A tyrosine on a strand of the target lies against several side chains of the starting nanobody's CDR3 loop, while CDR1, CDR2 and part of the framework meet the rest of the site. The target is a bacterial Ig-like domain-containing protein from Micromonosporaceae. Every structure and every effect on binding described here comes from computation, not from experiment.

Target: MEKGSLWSDGSIEVAGTDVSESTVTLKAEADLTALDLTIRVVMTPGLGDQGATHDVTGGAITATVERRSGALLYHFVLREGTTLPAGTYRFTARYGHDGAGRDATDDTYEAFATDADRRRPHVYGNFDVTD

Starting nanobody: QVQLQESGGGLVQPGGSLRLSCAASGRIYGILSMSWFRQAPGKEREFVATANAYTGFTFYADSVQGRFTVSRDNAKNTVYLQMNSLKPEDTAVYYCAIVALNPGGKVQEYWGQGTQVTVSS

The predicted pose of the binder on its target:
Amino acid sequence: MEKGSLWSDGSIEVAGTDVSESTVTLKAEADLTALDLTIRVVMTPGLGDQGATHDVTGGAITATVERRSGALLYHFVLREGTTLPAGTYRFTARYGHDGAGRDATDDTYEAFATDADRRRPHVYGNFDVTD
Amino acid sequence: QVQLQESGGGLVQPGGSLRLSCAASGRIYGILSMSWFRQAPGKEREFVATANAYTGFTFYADSVQGRFTVSRDNAKNTVYLQMNSLKPEDTAVYYCAIVALNPGGKVQEYWGQGTQVTVSS
Repeated sequence: MEKGSLWSDGSIEVAGTDVSESTVTLKAEADLTALDLTIRVVMTPGLGDQGATHDVTGGAITATVERRSGALLYHFVLREGTTLPAGTYRFTARYGHDGAGRDATDDTYEAFATDADRRRPHVYGNFDVTD
Repeated sequence: QVQLQESGGGLVQPGGSLRLSCAASGRIYGILSMSWFRQAPGKEREFVATANAYTGFTFYADSVQGRFTVSRDNAKNTVYLQMNSLKPEDTAVYYCAIVALNPGGKVQEYWGQGTQVTVSS
């Protein structure tokens, strides 16, 4: 998805027989002064969190995971007072599930940002499974 | 098939308050966020506030931070915008928008018709 200064993509990579990774790739064309990204992994049989990761350096992202409202919520927030330089960044939710072929149809991501020009890009989508 | 209905707009003096409501109806499978935007004559539509349905986080434009509060009633699929300390520059048509799953599981954006807010002496 592309909205103003922000482009986004959601993909799922099967990391093992019963482990998957959902990654949101964000490309920012301008520096970001705020970012709030949620990856929502809907409860399916055997679903369990195995961690949240990202490639942002300097401890600028607070990542939390919570089970709420029938989903695992992976929440990535740019720390107040921090600037994320223009660039491409990846945010990953890792989770276990029962067996291959977990139904990811209802999994979503949504991100709100503020850029250095005070624009407020808003991107959202579903996830596509990659080979 | 999804309908958004805003209400609560009107004329108010500077420094006054208004509370906007937006009710979502129809085949709504799952709401991700509910947001407010506004558009003044001759200007582009701008973001005002949002409430994330799952995390409960709220997010505001700098121009309204500290004066406006967004909240929601999950049971009624309704979002509210409490607007305090209103200024003439807040004059605009206010639109409600939701990001939600359709019955096919696809994320989609829906918009209301708007409600006029006028801040004038």

Residues are numbered sequentially along each chain, not by an antibody scheme. Each round mutates the working design, the best nanobody so far.

Q: In round 1, the binder's S33 in CDR1 hydrogen-bonds to target E110, and its E109 in CDR3 forms a salt bridge with target K3 and rests on that tyrosine, Y124. True or false: S33→D/E109→D strengthens predicted binding?

A: False; predicted binding gets much weaker, and both mutations are dropped. The variant cannot be placed reliably on the target, so its contacts are unknown. One plausible cause is that D33 brings a negative charge to target E110, turning a hydrogen bond into repulsion.

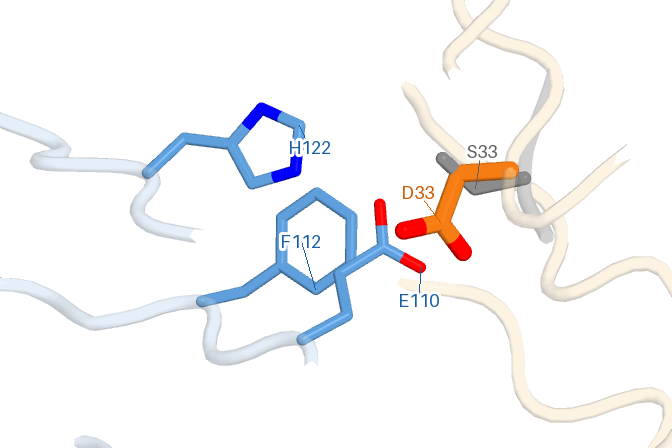
S33→D, laid onto the earlier design's pose, with the old side chain gray, the new one orange and target E110, F112 and H122 blue. Throughout, dashed lines are the polar contacts of just the one model drawn; a bond that most other predictions lack is treated as absent in the text.

Q: Round 2 tries F59→L/V107→L. In CDR2, F59 lies against target F112. In CDR3, V107 sits among target T108, Y124 and G125, with a backbone hydrogen bond to N126. Does the pair damage modelled binding?

A: It does; modelled binding suffers, and the working design stays. L59 touches target F112 and R120. L107 keeps the valine's packing partners but loses the bond to N126, and binder E109 trades its salt bridge for a hydrogen bond to target Y124. The longer leucine may displace CDR3, though neither mutation is tested alone.

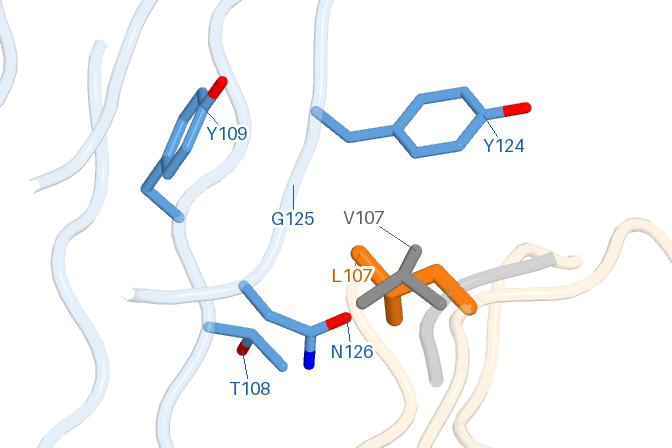
V107→L among target T108, Y124, G125 and N126.

Q: In CDR2, F57 rests against target D36 and H75. Could you check whether F57→N, in round 3, gives the target a stronger predicted partner?

A: No, a weaker one is predicted, so F57 stays. N57 hydrogen-bonds to target H75 but gives up the ring's packing. The position probably prefers a nonpolar side chain, since an amide must shed water to enter an interface and its new bond may not repay that cost.

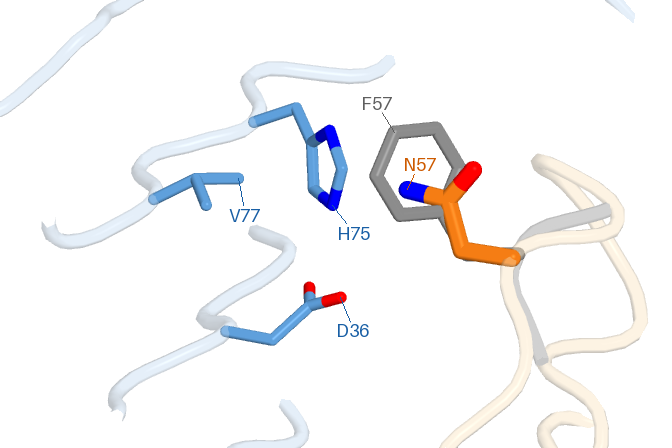
F57→N beside target D36, H75 and V77.

Q: Round 4 returns to binder V107, nestled against target T108, Y124 and G125 and bonded to N126. Would V107→F be a gain or a loss for computed binding?

A: A computed loss, and the valine stays. F107 touches all those residues, but the backbone hydrogen bond to N126 disappears. Some contacts form elsewhere, while binder Y54 loses its hold on target R68, S69 and L73. The ring seems too bulky to fit without shifting the nanobody.

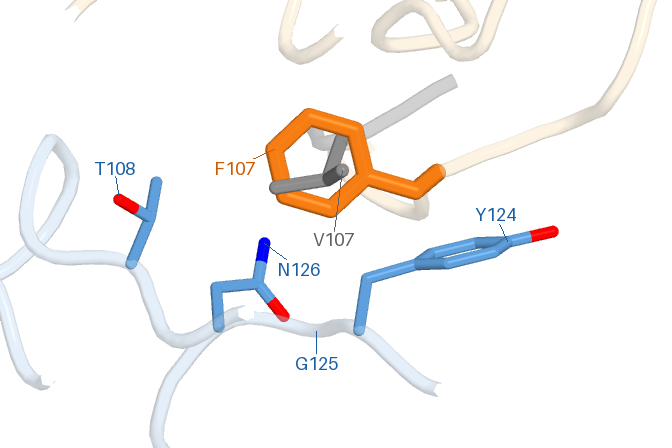
V107→F with target T108, Y124, G125 and N126.

Q: Round 5 combines S35→V/G56→D/G104→I/E109→V. The binder's S35, G56 and G104 only graze target F112, R68 and T105, respectively, while E109 pairs with target K3 and leans on Y124. True or false: this set strengthens predicted binding?

A: False; predicted binding falls sharply, and the set is discarded. V35 and I104 merely brush the target, and D56 finds no lasting partner. V109 keeps target Y124 but loses the salt bridge, and binder R72 comes close to target R68. That meeting of positive charges may hurt, but no single mutation can be blamed.

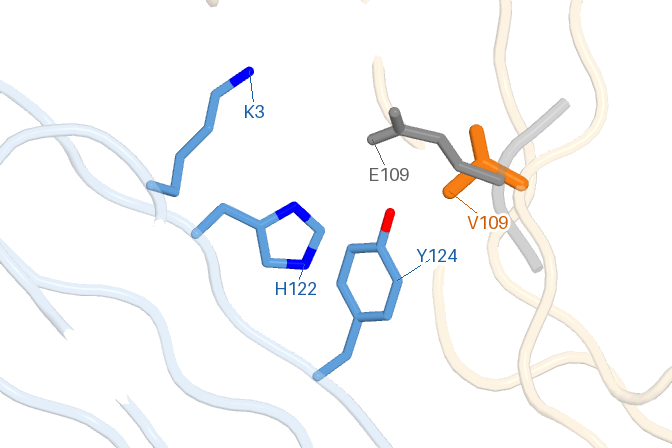
E109→V near target K3, H122 and Y124.

Q: Round 6 makes E109→D alone, shortening the side chain that reaches target K3 and Y124. Does it damage modelled binding?

A: It doesn't; modelled binding is stable, and the working design keeps E109. D109 loses the salt bridge but packs against target Y124 and hydrogen-bonds to it. The bridge to K3 therefore looks dispensable, and the loss in round 1 points to S33→D, alone or in combination.

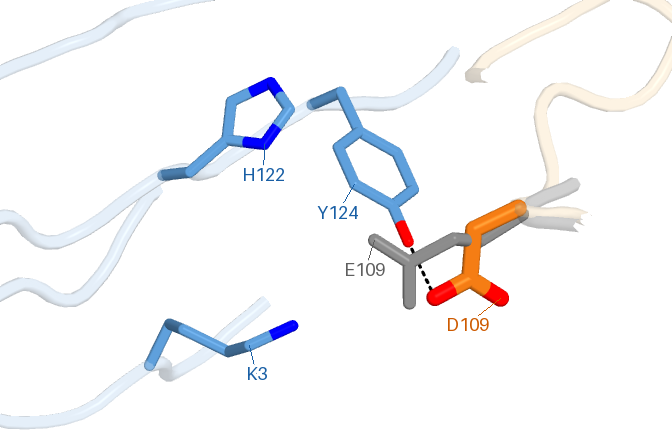
E109→D near target K3, H122 and Y124.

Q: Round 7 brings F59→P/G105→N. Binder F59 contacts target F112, and G105 in CDR3 has a backbone hydrogen bond to target N126. Is the target expected to get a stronger partner?

A: No, an equivalent one is expected, and neither mutation is kept. P59 leaves target F112 and only skims R120. N105 retains the backbone bond and adds contact with target T105. Elsewhere, binder D62 loses its salt bridge to target R120, and binder E109 comes off target Y124. Gains and losses may cancel, or each may be small.

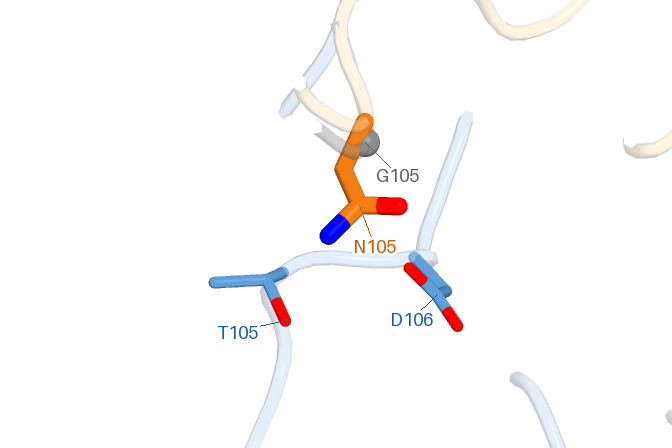
G105→N beside target T105 and D106.

Q: Round 8 makes L32→R/G56→E/F59→L/V107→H. Binder L32 rests on target T108, G56 grazes target R68, F59 meets target F112, and V107 contacts target T108, Y124, G125 and N126. Would this be a gain or a loss for predicted binding?

A: A large predicted loss, and nothing carries forward. No dependable arrangement of the complex emerges, so contacts cannot explain it. Putting larger, polar groups in place of the aliphatic side chains around target T108 is a reasonable suspect.

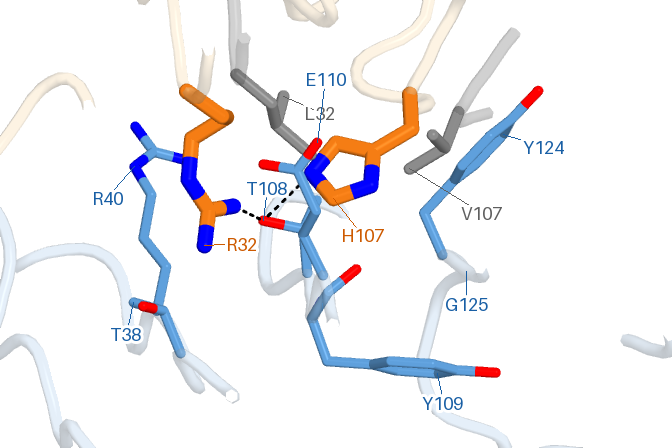
V107→H and L32→R with target T108, E110, Y124 and G125.

Q: Round 9 tries S33→Q/Y54→E/T55→I/F57→Y. Binder S33 bonds to target E110. In CDR2, Y54 and T55 make backbone hydrogen bonds to target R68, Y54 covers target R40, S69 and L73, T55 touches target H75, and F57 meets target D36 and H75. True or false: the set strengthens computed binding?

A: False; computed binding gets far weaker, and the working design stands. The variant has no trustworthy placement to inspect. Glutamine may be too long for the serine's bond, and the CDR2 changes may disturb nonpolar packing, but these effects cannot be separated.

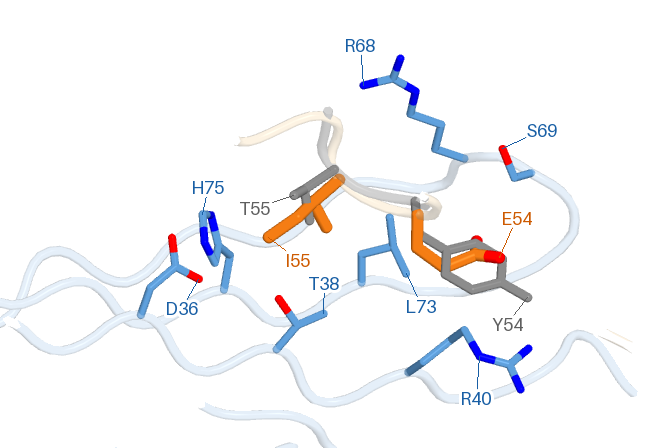
Y54→E and T55→I, laid onto the earlier design's pose, near target R40, R68, L73 and H75.

Q: Round 10 makes G105→R, where the binder's glycine offers only its backbone hydrogen bond to target N126. Does this damage predicted binding?

A: It doesn't; predicted binding improves greatly, and R105 joins the working design. The arginine keeps the backbone bond, lies along target T105 and forms salt bridges with target D103 and D106. Asparagine also reaches T105 in round 7, without a net gain in that pair, so the likely advantage is a long, positive side chain that matches this acidic loop.

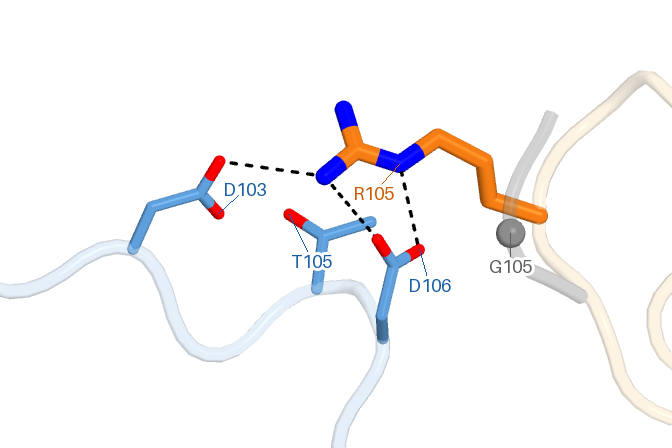
G105→R with target D103, T105 and D106.

Q: In the working design, Y54 now lies against target R40 and L73 with a backbone bond to R68, and F57 rests on target H75. Could you check whether round 11, Y54→L/F57→I, gives the target a stronger modelled partner?

A: Yes, a stronger partner in the model, and both mutations carry forward. L54 still meets target R40 and L73, though without the backbone bond. I57 only brushes target D36 and H75, and binder T55 loses contact with target T38. These sparser contacts do not explain the gain. Both replacements are nonpolar, unlike the asparagine of round 3, but neither can take the credit alone.

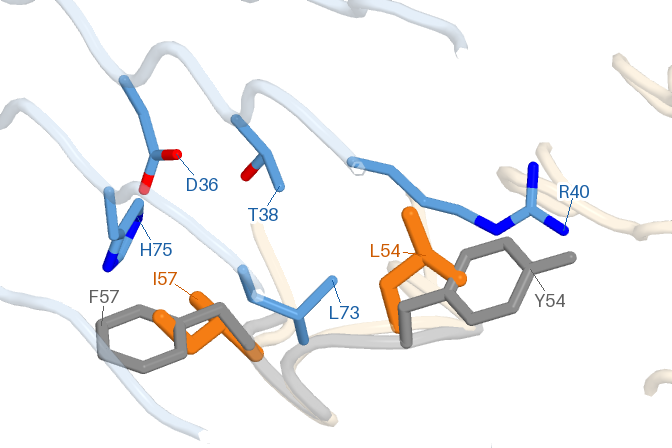
Y54→L/F57→I near target D36, R40, L73 and H75.

Q: In CDR3, K106 makes only glancing contact with target N126. Would K106→R, in round 12, be a gain or a loss for predicted binding?

A: Neither one in the prediction, so K106 stays. R106 settles more fully against N126, but the charge is unchanged and no salt bridge appears. Arginine seems to add little here without an acidic partner.

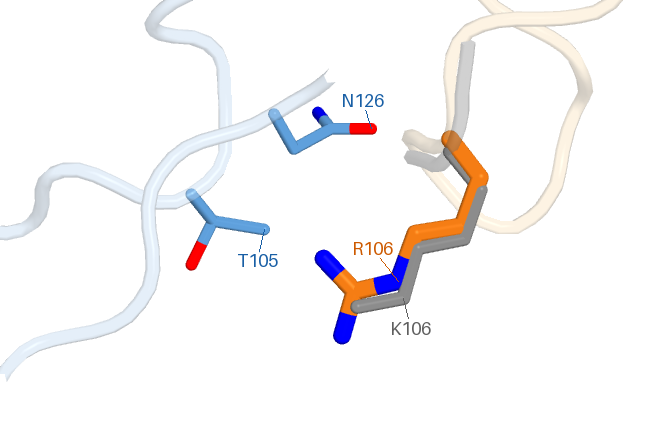
K106→R beside target T105 and N126.

Q: Binder L32 now touches target T108 and E110, while V107 holds its place against target T108, Y124 and G125, bonded to N126. True or false: L32→F/V107→A, in round 13, strengthens computed binding?

A: False; computed binding drops steeply, and both mutations are dropped. F32 keeps the leucine's partners. A107 retains the backbone bond but no longer reaches target T108, and binder L101 also leaves that threonine. New hydrogen bonds form in CDR2 without making up the loss. Alanine may leave the valine's space underfilled, although the larger F32 could also be responsible.

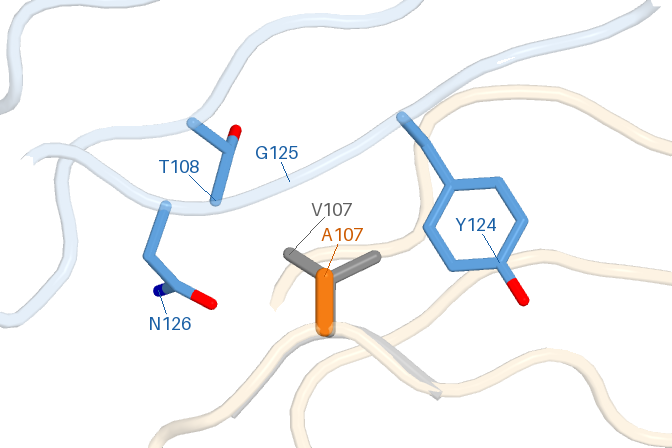
V107→A among target T108, Y124, G125 and N126.

Q: Round 14 reverses a charge with E109→R, at the binder position that forms a salt bridge with target K3. Does that damage modelled binding?

A: It doesn't; modelled binding holds about steady, and E109 is retained. R109 sits near the like charge of target K3, but it hydrogen-bonds to target H122 and lies against Y124. Those contacts may offset the repulsion, and the salt bridge again appears optional.

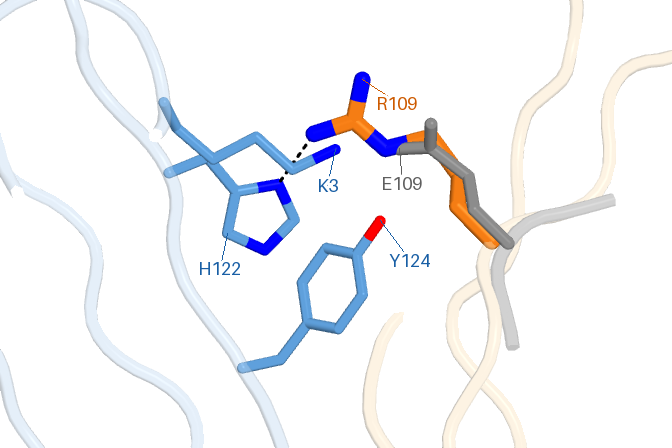
E109→R near target K3, H122 and Y124.

Q: Round 15 makes Y29→L/G30→V/G56→D/A100→V. Y29 and G30 are in CDR1, G56 is in CDR2 and A100 is in CDR3, and none has a lasting contact with the target. Is the result predicted to be a stronger partner than the working design?

A: Yes, a stronger partner is predicted, and the whole set is kept. V30 rests against target R40, and D56 forms a salt bridge with target R68, while L29 and V100 make no consistent contact. Binder L32 comes off target E110, and binder L101 off target T108. The new contacts with the arginines plausibly help, but no mutation is isolated. G56→D makes no such bridge in round 5, so its role seems to depend on the surrounding sequence.

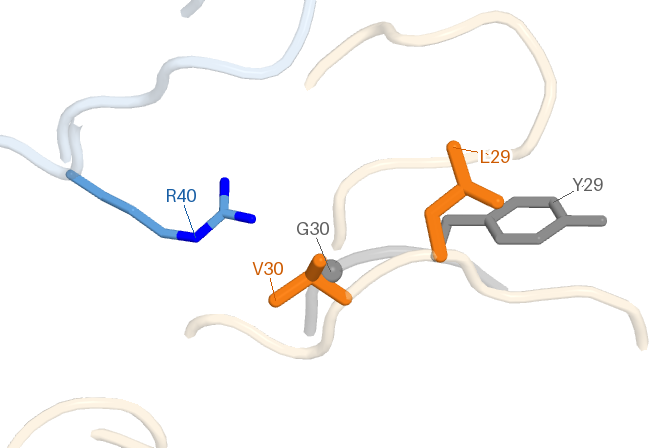
G30→V and Y29→L with target R40.

The best design overall carries Y29→L/G30→V/Y54→L/G56→D/F57→I/A100→V/G105→R. It is predicted to bind far better than the starting nanobody, and its interface is modelled with confidence.

Final nanobody: QVQLQESGGGLVQPGGSLRLSCAASGRILVILSMSWFRQAPGKEREFVATANALTDITFYADSVQGRFTVSRDNAKNTVYLQMNSLKPEDTAVYYCAIVVLNPGRKVQEYWGQGTQVTVSS

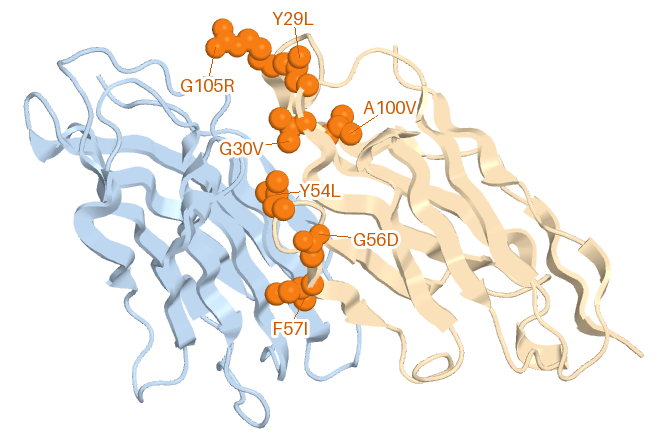
The whole final complex, with the target pale blue, the binder pale orange and the side chains that differ from the start as orange spheres.

Against this target, the predictions most clearly favor arginine at binder position 105, reaching target D103 and D106. They also favor valine at 107, which fits against target T108, Y124 and G125 while preserving the backbone bond to N126. In CDR1 they favor keeping L32 on target T108 and the small, neutral S33 at target E110, although both are only changed alongside other mutations.

Around target R40, R68, L73 and H75, the favored designs carry aliphatic side chains at binder positions 30, 54 and 57 and an aspartate at 56, all supported as parts of sets. Binder T50 and F59 cover target F112, and framework F47, Y60 and D62 meet the target loop holding R118 and R120, though the worth of these contacts is not tested separately. Binder position 109 tolerates either charge, and 106 accepts lysine or arginine.

The predictions argue against a larger side chain at binder position 107 and asparagine at 57. Less certainly, they also argue against shrinking 107, adding bulk or charge at 32, and placing an acid at 33 opposite target E110.